Interviewer: The target is a tetratricopeptide repeat protein from Thermoprotei, possibly one domain of it: MEKNESLEEVKQLIDQGKTYYTEGKYSKAEIMYKQALEILKKKYGEHPDVVMVLKKLGLVYEDQGKHFDAENAYKQAQEILRKYSRSGSS

The starting nanobody is: QVQLVESGGGLVQVGGSLRLSCVVSGSISGDYIMGWYRQAPGKRREMVADIVLETYTEYAGSVKGRFTISRDNAKKTSYLQMNNVKPEDTGVYYCRLFPSSSYWGQGTQVTVSS

Predicted complex (target, then binder):
Amino acid sequence: MEKNESLEEVKQLIDQGKTYYTEGKYSKAEIMYKQALEILKKKYGEHPDVVMVLKKLGLVYEDQGKHFDAENAYKQAQEILRKYSRSGSS
Amino acid sequence: QVQLVESGGGLVQVGGSLRLSCVVSGSISGDYIMGWYRQAPGKRREMVADIVLETYTEYAGSVKGRFTISRDNAKKTSYLQMNNVKPEDTGVYYCRLFPSSSYWGQGTQVTVSS
């Protein structure tokens, strides 16, 4: 019950963020993705779902011209990916 | 110094197929997110497809069902298979790598003709 509610909320936020991003409403997309990211991090910690949202957030930051914020989001995503994919590369 | 080399662009007829390749070379540590973007004349650069690990892909709505992104981690290569191409697919296609420093390739021209 609690997990399904949280995942449904995250899905809604991501869908809203995608819509705002497509419409060029980058500040609104940022807010949606940050909210989704906060829920995912609290629930799952360093998880592939967090990576997905961090990438989307980074793209929003790029389109806003916030290059430092974009780089930070991508670094966080890469760190999580490193933990999951390194076991496959050895 | 990371380098991205796109290849496979060229002239393709409407309804045809084309496969683009992107080879990553140079010093890069850890895993990275690979993506393809394109820029048509007079338009902004747009996302076409991204691949995270080998299991998560995302596509622009305009190419879903027609294009497929894949990667070969051993070769540090990403592929974009373009099927059933349309005139709207014409543009310069860029490979992108998402490490801390965002880096674009030089681009490869795809021209769809009737």

Designer: Every structure and outcome discussed here is a computed prediction, not a measurement.

Interviewer: With each chain numbered sequentially, the first trial changes the binder's serine 29 to lysine and isoleucine 33 to asparagine, both in CDR1. What happens?

Designer: The predicted effect is strongly negative, so the starting design remains the incumbent. Ser29 only grazes target Gln78, while Ile33 rests against target Lys55 and Leu81. The variant has no reliable pose. A polar asparagine may suit that nonpolar contact poorly, but either mutation could be responsible.

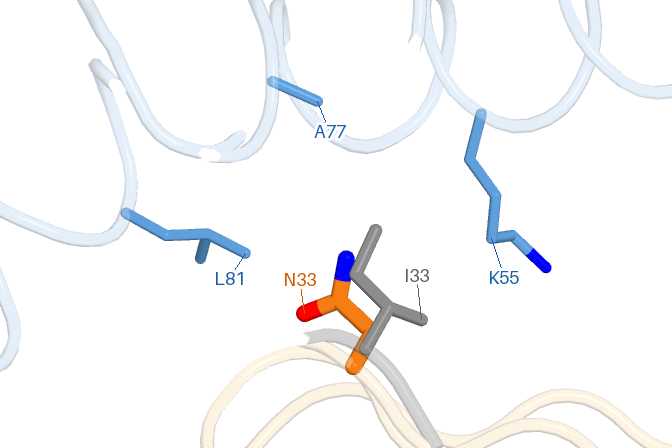
Isoleucine 33 to asparagine, overlaid on the earlier pose, with the old side chain gray, the new one orange, and target Lys55, Ala77 and Leu81 blue. Each close-up shows one of several predicted models, with close polar atoms joined by dashes; the discussion ignores those that don't recur across predictions.

Interviewer: What about aspartate 31 to valine in CDR1, with aspartate 50 to tyrosine in CDR2?

Designer: That comes out far behind in the prediction. In the incumbent, Asp31 hydrogen-bonds to target Ser85 and, through the backbone, to Gln78, while Asp50 forms a salt bridge with target Lys55. The variant cannot be placed confidently. Neither replacement is charged, and losing the partner for Lys55 is one plausible cause.

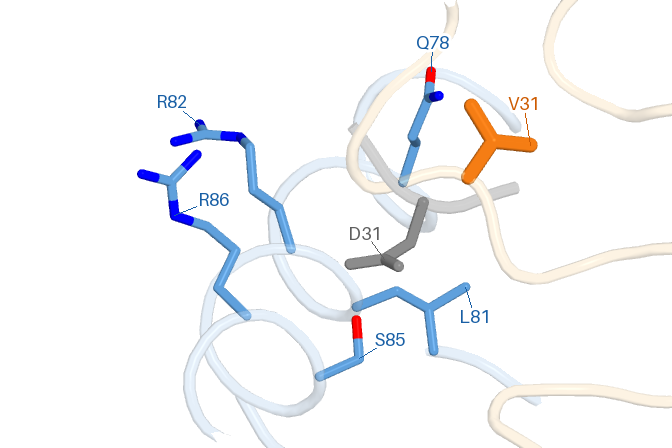
Aspartate 31 to valine, overlaid on the earlier pose near target Gln78, Arg82 and Ser85.

Interviewer: And aspartate 50 to glycine, with serine 102 to isoleucine in CDR3?

Designer: Again the predicted effect is strongly negative, with no dependable pose. Ser102 has no steady contact to lose, whereas glycine removes the side chain that pairs with target Lys55. Suspicion falls on position 50, though the isoleucine could also interfere.

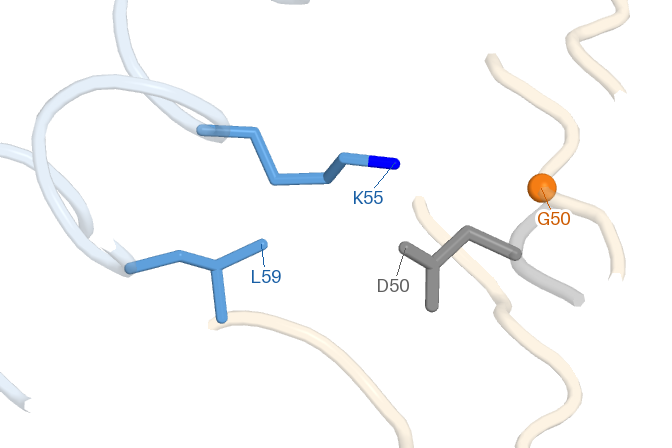
Aspartate 50 to glycine, beside target Lys55 and Leu59.

Interviewer: Next come glycine 30 to arginine in CDR1 and phenylalanine 98 to tyrosine in CDR3.

Designer: The prediction is essentially unchanged, so neither is kept. Gly30 brushes target Gln78, and Arg30 finds no lasting partner. Phe98 lies against target Leu59 and Tyr74; tyrosine keeps both and adds Lys55. This patch seems to accept another aromatic ring.

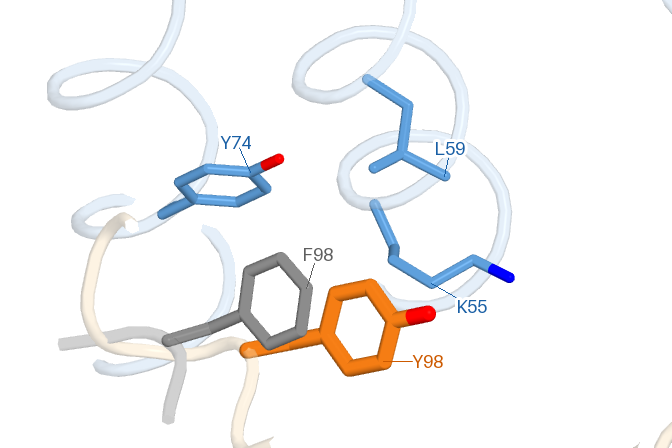
Phenylalanine 98 to tyrosine, among target Lys55, Leu59 and Tyr74.

Interviewer: How do tyrosine 32 to leucine in CDR1 and arginine 96 to glutamate in CDR3 fare?

Designer: They come out behind in the prediction. Tyr32 scarcely reaches target Gln78, but Arg96 makes a salt bridge with target Glu62. Reversing that charge would bring two acids together. Repulsion is a reasonable inference, although there is no trustworthy pose to show it.

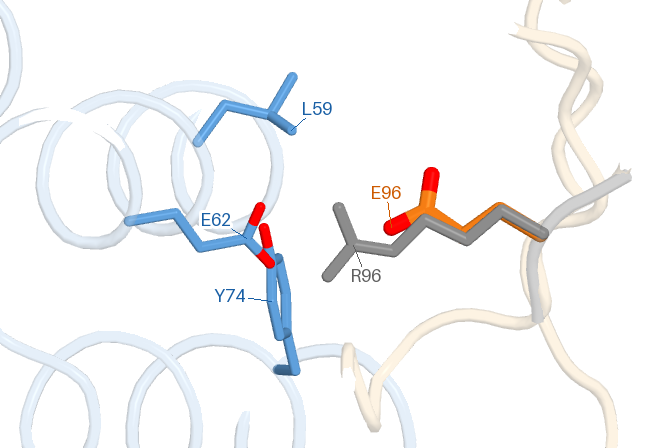
Arginine 96 to glutamate, overlaid on the earlier pose near target Leu59, Glu62 and Tyr74.

Interviewer: What of aspartate 31 to asparagine, with tyrosine 56 to arginine in CDR2?

Designer: The predicted effect is neutral, and the incumbent stays. Asn31 sits against target Leu81 and Ser85 in place of the aspartate's hydrogen bonds. Position 56 goes from skimming target Met52 to a salt bridge with target Asp49. Gains and losses may cancel, or the new bridge may be worth little, since charges give up favorable contact with water when they pair.

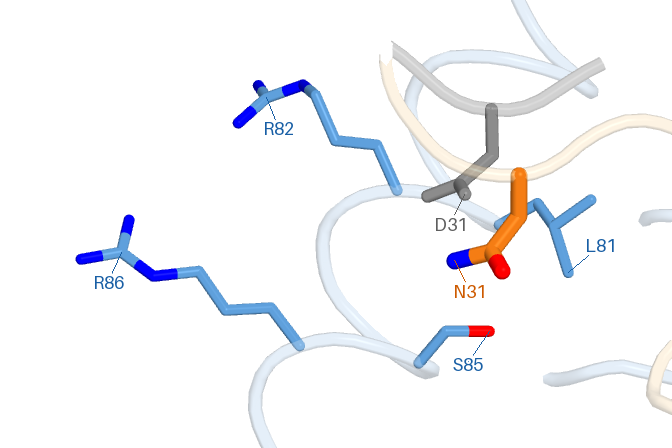
Aspartate 31 to asparagine, beside target Leu81, Arg82 and Ser85.

Interviewer: Suppose CDR1 takes tyrosine 32 to serine and isoleucine 33 to tyrosine.

Designer: It comes out level in the prediction and is not adopted. Position 32 grazes target Gln78 either way. Tyr33 meets Gln78 instead of Lys55 and Leu81, and the pose shifts. Binder Tyr56 gains target Leu81, and binder Pro99 gains target Glu71 and Lys75, but binder Glu58 loses its salt bridge to target Lys56. The interface rearranges without apparent benefit.

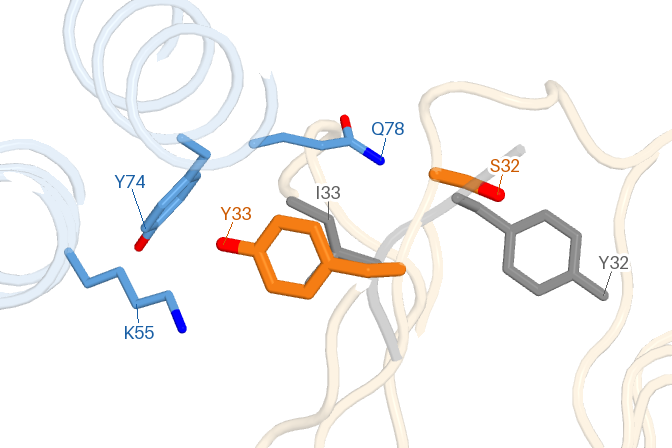
Isoleucine 33 to tyrosine and tyrosine 32 to serine near target Lys55, Tyr74 and Gln78, with the old binder overlaid on the new pose.

Interviewer: In CDR3, what about serine 100 to threonine and serine 101 to arginine?

Designer: The predicted effect is positive, and this becomes the incumbent. Neither serine has a steady contact. Thr100 only just reaches target Gln78, and Arg101 has no consistent partner, so these contacts do not explain the gain.

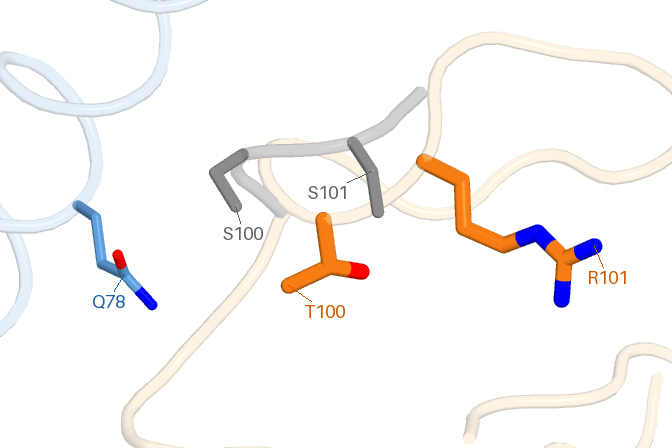
Serine 100 to threonine and serine 101 to arginine near target Gln78, with the old binder overlaid on the new pose.

Interviewer: On that background, the trial is tyrosine 32 to leucine with phenylalanine 98 to methionine.

Designer: This pair falls behind in the prediction. Position 32 stays at the fringe of target Leu81. Phe98 covers target Lys55, Leu59 and Tyr74, whereas methionine misses Leu59. Binder Tyr37 also loses a hydrogen bond to Lys55, although binder Asp31 and Ile33 regain target Ser85 and Leu81, respectively. A flexible chain may fill this patch less well than a broad ring.

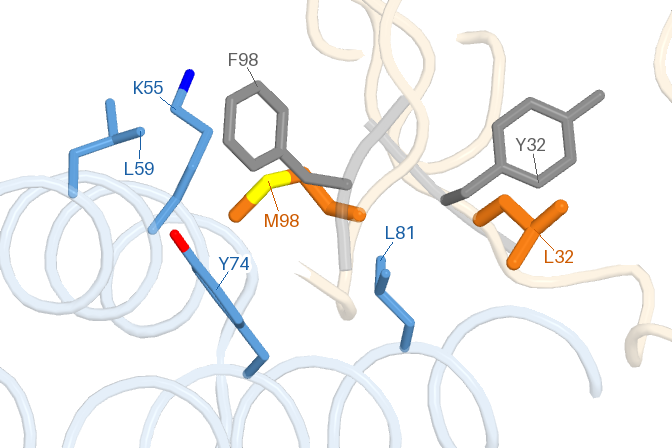
Phenylalanine 98 to methionine and tyrosine 32 to leucine, with target Lys55, Leu59, Tyr74 and Leu81.

Interviewer: And tyrosine 56 to glycine, with serine 102 to arginine?

Designer: The predicted effect is negative. In this incumbent, Tyr56 leans on target Pro48 and hydrogen-bonds to Tyr84; glycine merely brushes Met52. Binder Tyr37 and Val52 also lose their links to target Lys55 and Leu81. Arg102 turns a faint contact with target Glu62 into a salt bridge, which apparently cannot make up for those losses.

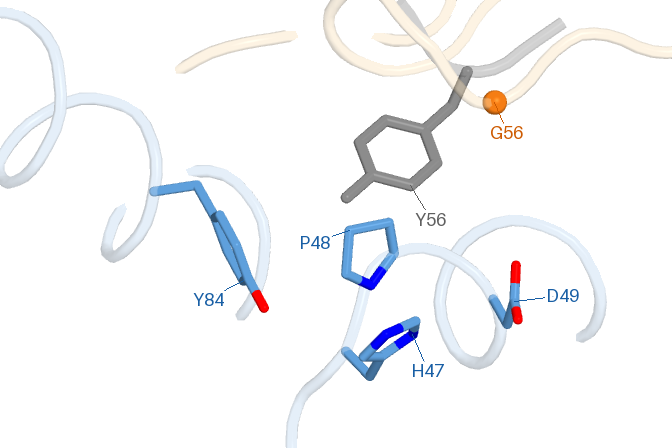
Tyrosine 56 to glycine, near target Pro48, Asp49 and Tyr84.

Interviewer: What follows from aspartate 50 to phenylalanine and serine 102 to tyrosine?

Designer: The variant lands far behind in the prediction. Asp50 touches target Met52 and pairs with Lys55, while Ser102 hardly meets target Glu62. No convincing pose emerges with the two rings. Crowding is possible, but the lost charge would better explain why glycine and tyrosine at position 50 also accompany large setbacks.

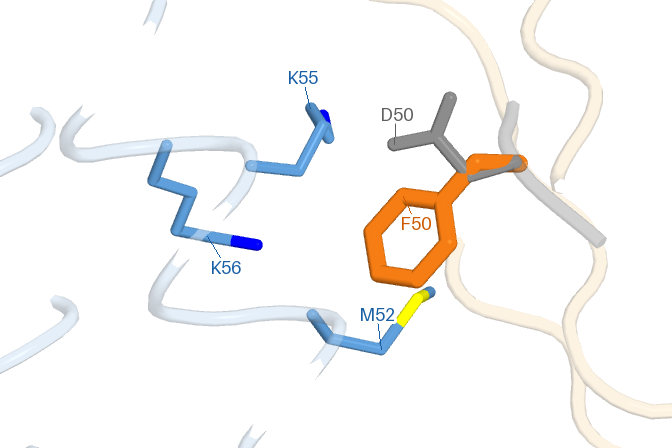
Aspartate 50 to phenylalanine, overlaid on the earlier pose near target Met52, Lys55 and Lys56.

Interviewer: How about glutamate 58 to aspartate in CDR2, with proline 99 to phenylalanine in CDR3?

Designer: There is no appreciable predicted change, so the incumbent holds. The shorter acid still bridges target Lys18 and Lys56, suggesting that charge matters more than length there. Pro99 contacts target Tyr74 and Gln78, and phenylalanine keeps only Gln78. Binder Asp31 gains a hydrogen bond to target Ser85, and binder Thr100 settles against Gln78.

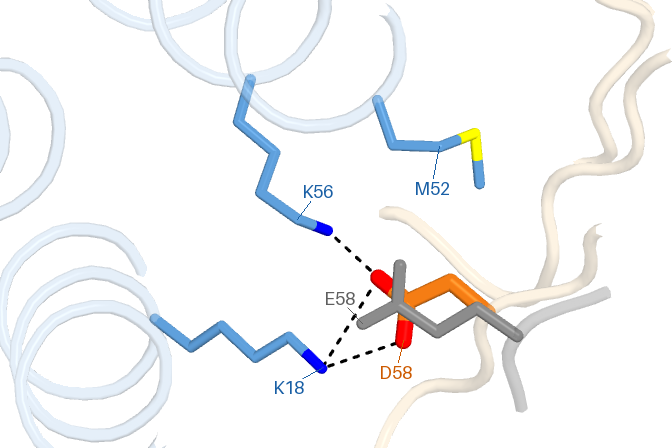
Glutamate 58 to aspartate, beside target Lys18, Met52 and Lys56.

Interviewer: Then aspartate 50 to glycine, with phenylalanine 98 to leucine?

Designer: The predicted effect is large and negative, and the pose is uncertain. Glycine cannot keep the salt bridge to target Lys55, and leucine offers less surface than the ring spanning target Lys55, Leu59 and Tyr74. Both may contribute, but every variant lacking Asp50 fares badly, whatever its companion mutation.

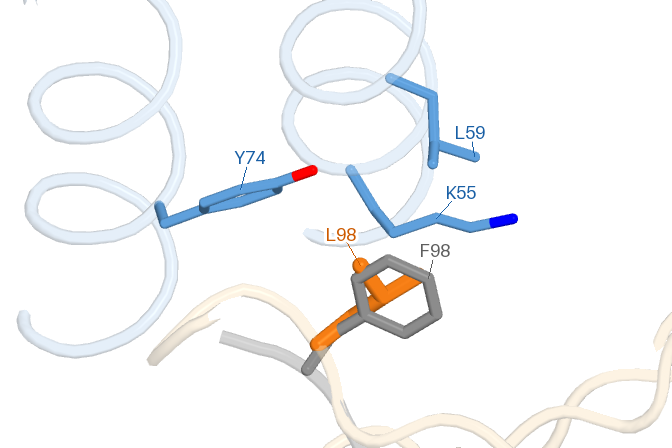
Phenylalanine 98 to leucine, overlaid on the earlier pose near target Lys55, Leu59 and Tyr74.

Interviewer: What about phenylalanine 98 to tryptophan and proline 99 to tyrosine?

Designer: They come out ahead in the prediction, and both are carried forward. Trp98 retains target Lys55, Leu59 and Tyr74, while Tyr99 keeps Gln78 but gives up Tyr74. In the binder's framework, Tyr37 loses target Lys55 and Leu59, and Arg44 loses its hydrogen bond to target Tyr26. The larger rings may cover the helices more fully, but the contacts alone do not explain the gain or assign it to either mutation.

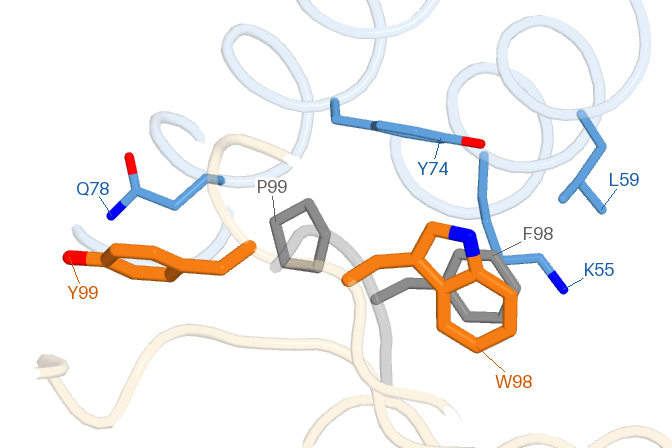
Phenylalanine 98 to tryptophan and proline 99 to tyrosine, with target Lys55, Leu59, Tyr74 and Gln78.

Interviewer: Next are glycine 30 to aspartate and threonine 100 to glycine.

Designer: The predicted effect is positive, giving a new incumbent. Position 30 has no steady contact before or after. Thr100 rests on target Lys75 and Gln78, whereas Gly100 makes a backbone hydrogen bond to Gln78. Binder Asp31 also gains packing and a hydrogen bond there, while binder Arg101 loses contact with target Glu71. Removing the threonine side chain may let both loops close around Gln78, though Asp30 could help indirectly.

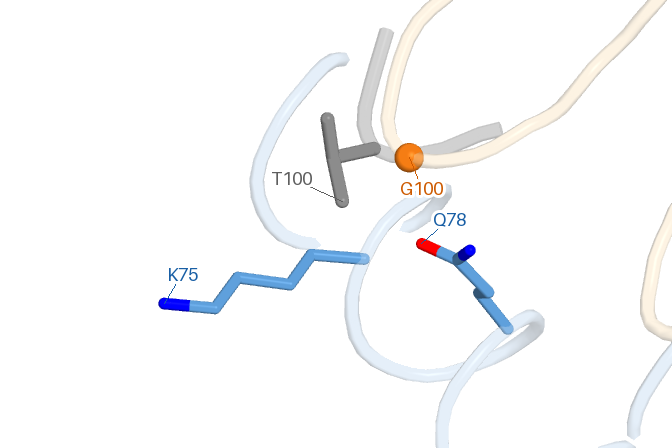
Threonine 100 to glycine, beside target Lys75 and Gln78.

Interviewer: And isoleucine 33 to serine, with serine 102 to glycine?

Designer: The prediction comes out about even, and neither is kept. Ile33 lies against target Val51 and Lys55; serine drops Val51 but adds a hydrogen bond to Lys55, so a polar residue can be tolerated here. Gly102 loosens the serine's contact with target Tyr74. Binder Tyr37 gains target Leu59 and binder Arg44 gains target Thr22 and Gly24, perhaps offsetting the contacts that binder Val52 and Tyr99 lose with target Leu81 and Gln78.

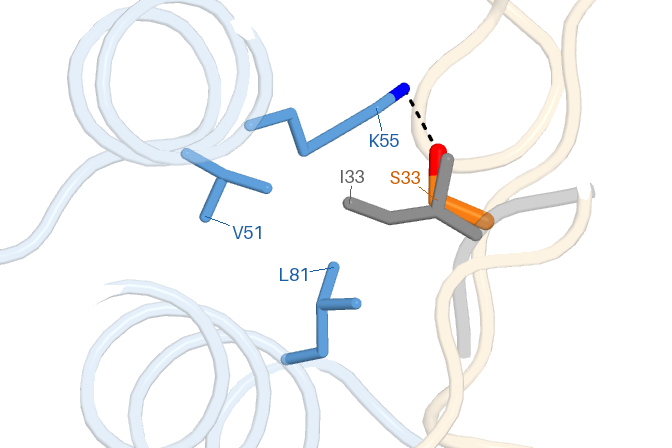
Isoleucine 33 to serine, near target Val51, Lys55 and Leu81.

Interviewer: Which design is best overall?

Designer: The one carrying glycine 30 to aspartate, phenylalanine 98 to tryptophan, proline 99 to tyrosine, serine 100 to glycine and serine 101 to arginine. It comes out far ahead of the start in the prediction, with moderate confidence in its modelled interface. Its sequence is: QVQLVESGGGLVQVGGSLRLSCVVSGSISDDYIMGWYRQAPGKRREMVADIVLETYTEYAGSVKGRFTISRDNAKKTSYLQMNNVKPEDTGVYYCRLWYGRSYWGQGTQVTVSS

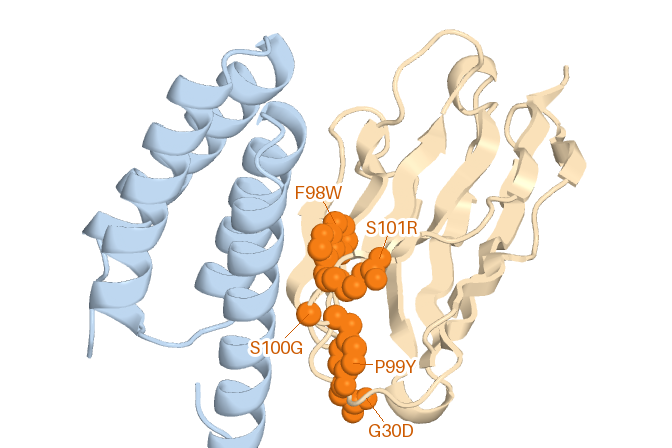
The whole final complex, with the target pale blue, the binder pale orange and side chains that differ from the start as orange spheres.

Interviewer: What does this target want from a binder?

Designer: The predictions favor matched charges: binder Asp50 against target Lys55 above all, either acid at position 58 for target Lys18 and Lys56, and binder Arg96 against target Glu62. The final model also pairs binder Asp31 and Arg44 with target Arg82 and Asp63, respectively.

They also favor an aromatic residue at position 98 over target Lys55 and Tyr74, with tryptophan doing best alongside Tyr99. Binder Asp31, Tyr99 and the backbone of Gly100 surround target Gln78, while binder Val52, Leu53 and Tyr56 provide nonpolar cover for target Pro48, Val51, Leu81 and Tyr84.

Because the mutations come in pairs, single-position lessons remain inferences. Still, the predictions argue against removing Asp50, reversing the charge at 96, replacing the ring at 98 with an aliphatic chain, or cutting position 56 back to glycine.